A serine at the start of a largely hydrophobic helix is the landmark of this site on a carrier domain-containing protein from Gammaproteobacteria. All structures and binding effects below are model predictions, and experiments might show something different.

Target: MAYQTNIDKMIVLLSETLSIDADQLSAETLLLGNLPEFDSMAIVSILMQIEESFAIEISDDELTGEIFESVTTLTEFVEVQQAATAI

Starting minibinder, 66 residues: SRPMRTAIQLVRGVVDGAPAGRRFILLILDAAHRMLRAAEEYPGDPEEDVEELKELARRLEAIINS

Co-folded model of the target and the binder:
């Protein structure tokens, strides 16, 4: 339940931040390098919204381009951060 | 500002972290330059944050040009 809920939250977040219809996004949607709306300022905005929406604090050493590959990879990154915060 | 701190986090992650792809480096360098331009037009960010982002951007430029 939590994983699918986080995917749904991520899709809403991406939809709102990038001004894309949520129906066009799925867990498999590719982002960095594949979605034109996923540009330099979008990355900054999305990270700020992730910290706020998921109530997490992201450490510098975990920010790699790989986490931005897809909706799934970005959501998995968030879940790792949530687990670290909860512990 | 929060966008400034987020840009610092992104750039520091690449400068100090694992190798990143050239496309990602160019994207975050572009974000850093946009943030620095905005800080010149609308001062409000702590000078130390602005200076840190400038230094990190220089380090990214060096990585790209190496």

That serine, target S40, hydrogen-bonded to D30 on the binder's second helix, while T6 and L10 on the binder's first helix covered the nonpolar strip of target I43, V44, L47 and M48. Each variant was made from, and compared with, the best design up to that point, called the parent.

G13H/D30T was a much poorer predicted binder than the starting design. In the parent, binder G13 grazed target D60 and L63, and binder D30 held the hydrogen bond to S40. The variant could not be placed reliably on the target. Histidine may have crowded the space over the glycine, or threonine may have been a poor partner for the serine, but the two effects could not be separated.

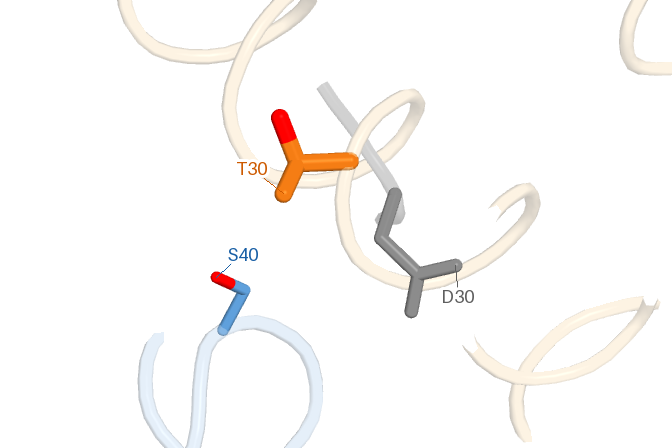
D30T beside target S40, with the old side chain in gray, the new one in orange and the target in blue. Dashes in these pictures mark polar contacts in a single prediction; only those that persist from model to model count as bonds in the text.

L10A/L27V/A31G underperformed badly in silico. Binder L10 had rested on target I43, V44 and L47, binder L27 on D39, S40 and I43, and binder A31 on S40. All three changes shortened a side chain, and no dependable binding mode remained. The likely cause was lost hydrophobic packing, perhaps compounded by glycine loosening the second helix.

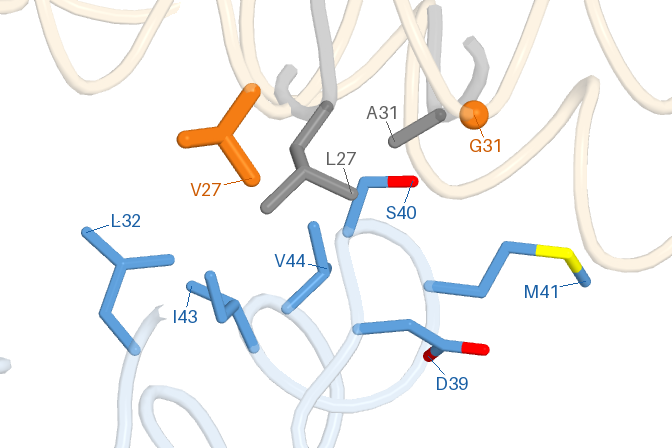
L27V and A31G near target D39, S40, I43 and V44.

R2H/L27M was expected to reduce affinity. From the binder's N-terminal loop, R2 had hydrogen-bonded to the backbone of target M48 and formed a salt bridge with target E52. Histidine is shorter and mostly neutral, and methionine is more flexible than the leucine that lay over target S40 and I43. Either could have mattered, as the variant's placement was too uncertain to read.

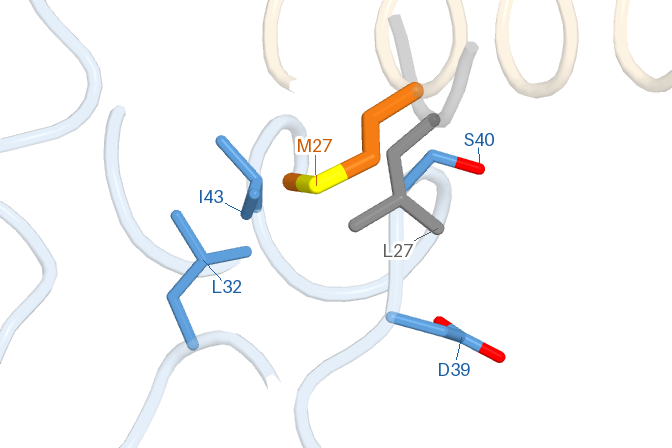
L27M among target L32, D39, S40 and I43.

With R2V/D30Y/R34S, predicted binding was far poorer. Valine could not reproduce the polar contacts of binder R2, tyrosine put a large ring where aspartate had met target S40, and serine lacked the long stem that binder R34 had laid against target M41. No trustworthy complex emerged, so these remained plausible causes only.

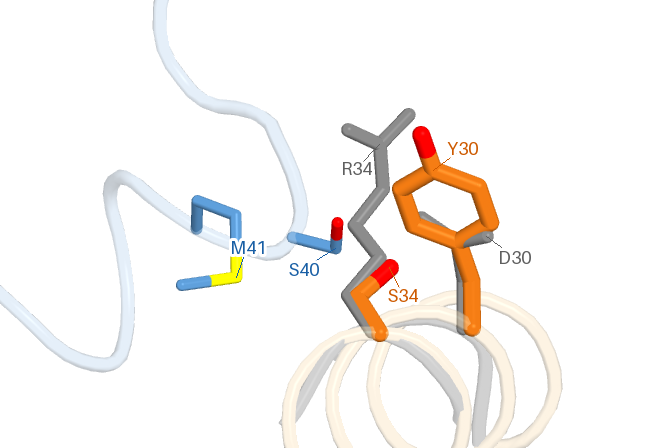
D30Y and R34S overlaid on the parent's pose, with target S40 and M41.

R23K performed about the same as the parent in silico and was not kept. Lysine lay against target G33 just as arginine had. This loop contact seemed to be served equally well by either long, basic side chain.

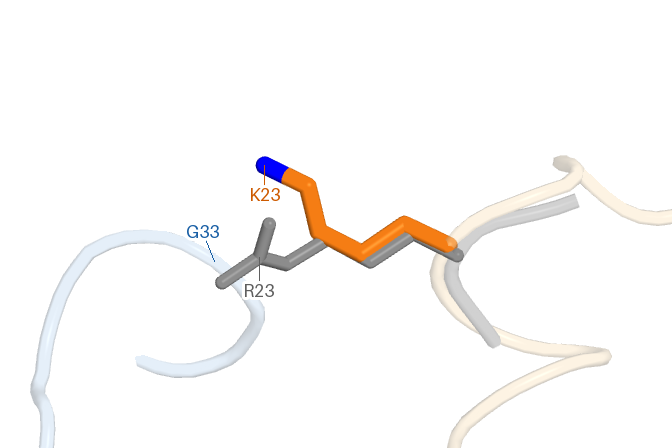
R23K next to target G33.

A large drop in affinity was expected for R2E/R12P/R23W. Binder R12 had formed a salt bridge with target D60, and proline both removed that charge and risked kinking the first helix. Glutamate reversed the charge facing target E52, while tryptophan added bulk by target G33. The model found no convincing way to seat this variant.

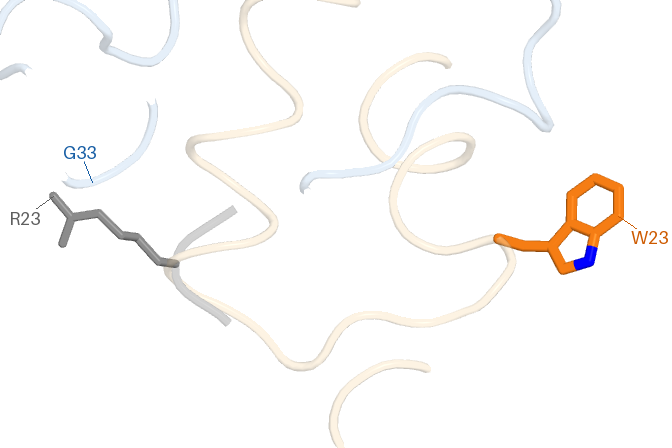
R23W superimposed on the parent's pose near target G33.

R2E/L10F/F24R also came out as a far poorer predicted binder. Binder F24 had nestled among target L32, T64, G65 and F68, an uncharged patch that would seem to offer arginine little. The charge reversal at binder position 2 and the larger ring at position 10 may also have contributed, and the bound arrangement was left unresolved.

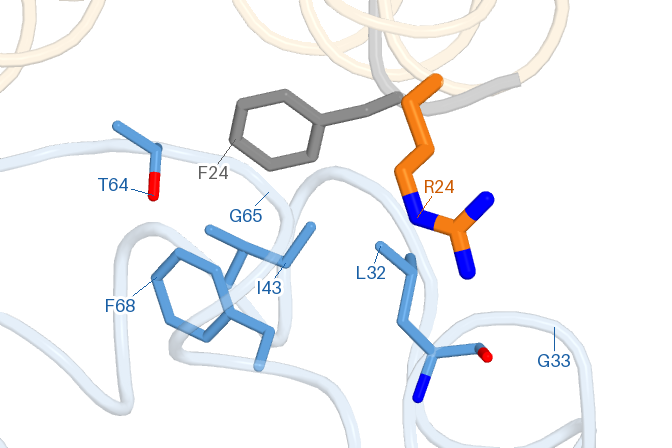
F24R laid onto the parent's pose, with target L32, T64, G65 and F68.

M35I outperformed the starting design in silico and became the parent. Methionine had touched only target M41, whereas isoleucine reached V44 as well. Its compact, branched shape probably fitted better against this part of the hydrophobic helix. The predicted gain came even though binder R2 lost its salt bridge to target E52, suggesting that this particular pair was dispensable.

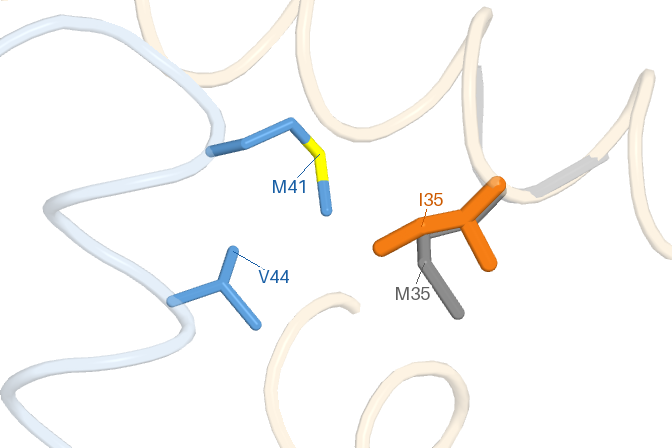
M35I against target M41 and V44.

On that background, R12P/R23K was expected to reduce affinity sharply. The parent had binder R12 paired with target D60 and binder R23 against G33, but the variant had no reliable placement. Since R23K alone had been neutral earlier, proline was the likely culprit, through a lost salt bridge, a distorted helix or both.

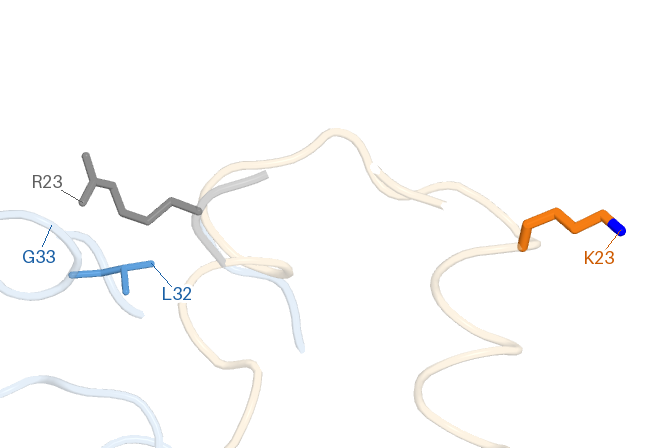
R23K overlaid on the parent's pose beside target L32 and G33.

R2K/L27P underperformed by a wide margin in silico. In this parent, binder R2 contacted target M48 and paired with E51, while binder L27 sat on target L32, S40 and I43. Lysine at least preserved the charge. Proline removed the leucine's bulk and a backbone hydrogen-bond donor inside the second helix, making it the stronger suspect, although there was no credible complex in which to check.

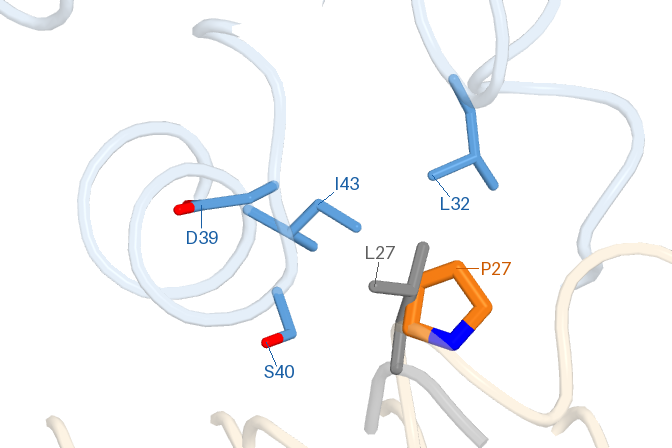
L27P facing target L32, D39, S40 and I43.

G13A/D16R/G21S was a better predicted binder, and all three changes were carried forward. Binder A13 brushed target L63 as well as D60, while positions 16 and 21 had no lasting target contact before or after. The larger shift was in the binder's loop, where A18 and P19 settled onto target T64 and P19 made a backbone-to-backbone hydrogen bond with G65. In exchange, binder F24 left target T64 and binder L27 left target L32. Replacing two glycines may have steadied the helix and loop, but no single change could be credited.

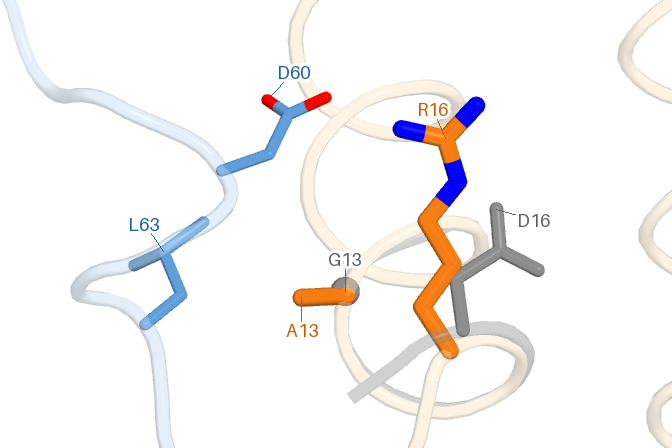
G13A and D16R, shown with target D60 and L63.

I25M/I28L was expected to enhance affinity and became the next parent. Binder position 25 made no consistent contact as either residue, and L28 only skimmed target I43, which I28 had packed against. The contacts did not explain the gain. Both new residues favor helices more than isoleucine does, so a better-formed second helix was one possibility.

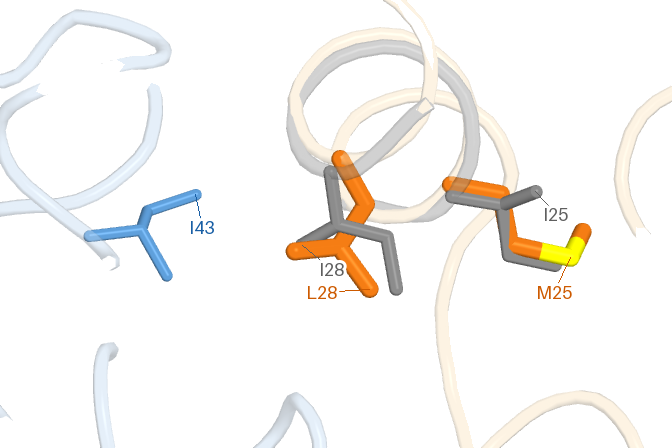
I28L and I25M, shown with target I43.

L28K made a much poorer predicted binder. The light contact with target I43 gave way to an equally light one with L63. Further off, binder L10 lost target V44 and L63, and binder A18 lost T64. A charge at the margin of the hydrophobic interface apparently disturbed the packing around it, so even a residue with little direct contact could matter a great deal.

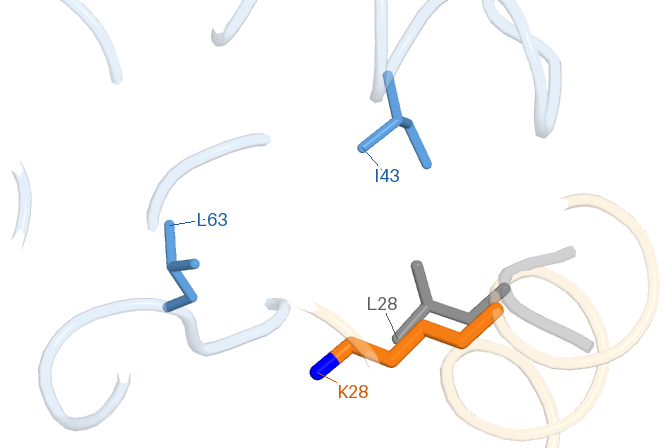
L28K with target I43 and L63.

T6W/Q9Y/A13V fell far below the parent in silico. Binder T6 had fitted against target V44, L47 and M48, binder Q9 had hydrogen-bonded to the I58 backbone and to D60, and binder A13 by now rested on L63. Every replacement was bulkier, and the model could not settle on a complex. Crowding and loss of the glutamine's hydrogen bonds were both reasonable explanations.

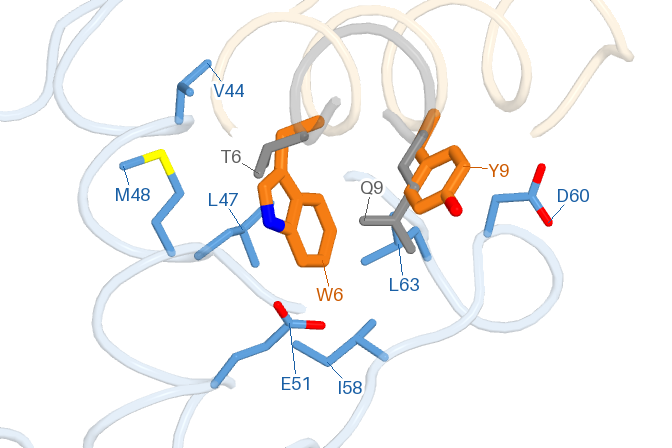
T6W and Q9Y near target V44, L47, M48, I58 and D60.

R2T outperformed the parent in silico and was kept. In this parent, arginine lay against target M48 and hydrogen-bonded to its backbone, with no salt bridge. Threonine made only glancing contact with M48, so the contacts offered no reason for the improvement. A short polar residue may simply have suited the start of the binder's first helix.

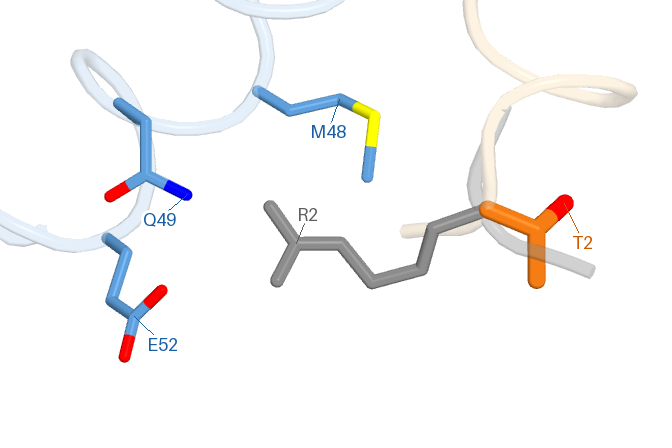
R2T near target M48, Q49 and E52.

L10F/R23K was expected to reduce affinity greatly. Binder L10 had reached target I43, V44, L47, L63 and F68, but phenylalanine kept only L47 and L63. Binder position 23 moved from target G33 to L32, and binder T6, A13 and A18 lost target L47, L63 and T64, respectively. Given the earlier neutral result for R23K, the rigid ring probably fitted the leucine's pocket badly and displaced its neighbors.

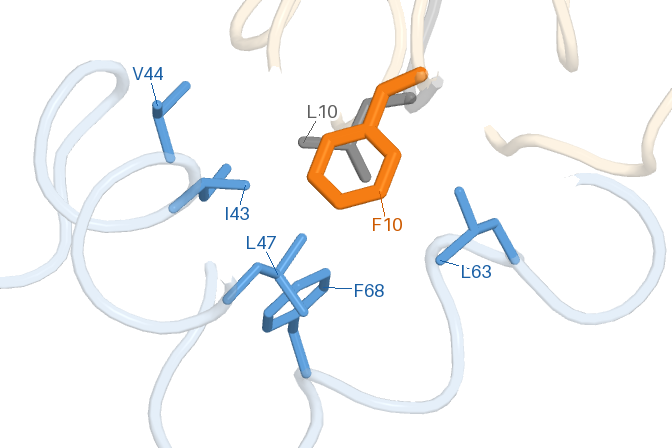
L10F among target I43, V44, L47, L63 and F68.

The best design overall carried R2T/G13A/D16R/G21S/I25M/I28L/M35I. It was a far better predicted binder than the start, with a confidently modelled interface.

Final design: STPMRTAIQLVRAVVRGAPASRRFMLLLLDAAHRILRAAEEYPGDPEEDVEELKELARRLEAIINS

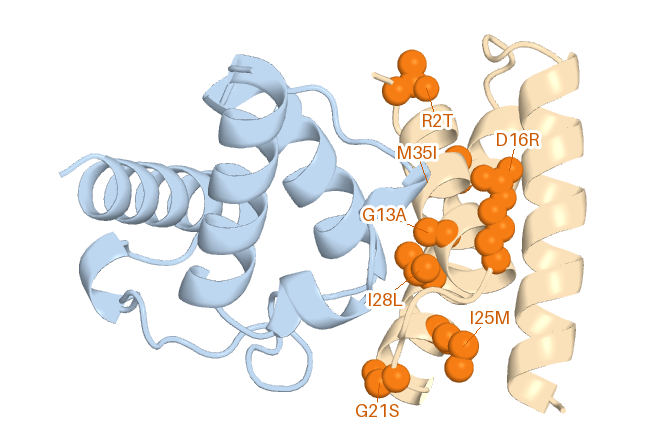
The whole final complex, with the target in pale blue, the binder in pale orange and side chains that differ from the start as orange spheres.

For this target, the predictions favored a closely fitted hydrophobic center. That meant leucine at binder position 10 in the pocket formed by target I43, V44, L47, L63 and F68, with binder F24 against target L32, I43, G65 and F68, binder L27 over S40 and I43, and branched I35 on M41 and V44. Small binder residues T6, A13 and A31 lay close to the target. Around them, the preferred designs kept binder D30 on target S40, binder Q9 and R12 on target D60, and the binder's loop against T64 and G65. Many of these positions were only changed in combination, so their individual weights remained uncertain.

The predictions also preferred threonine to arginine at binder position 2, accepted either arginine or lysine at 23, and favored keeping 28 nonpolar. They argued against proline within either contacting helix, positive charge at 24 or 28, trimming the central side chains together, and adding aromatic bulk where a smaller residue already fitted.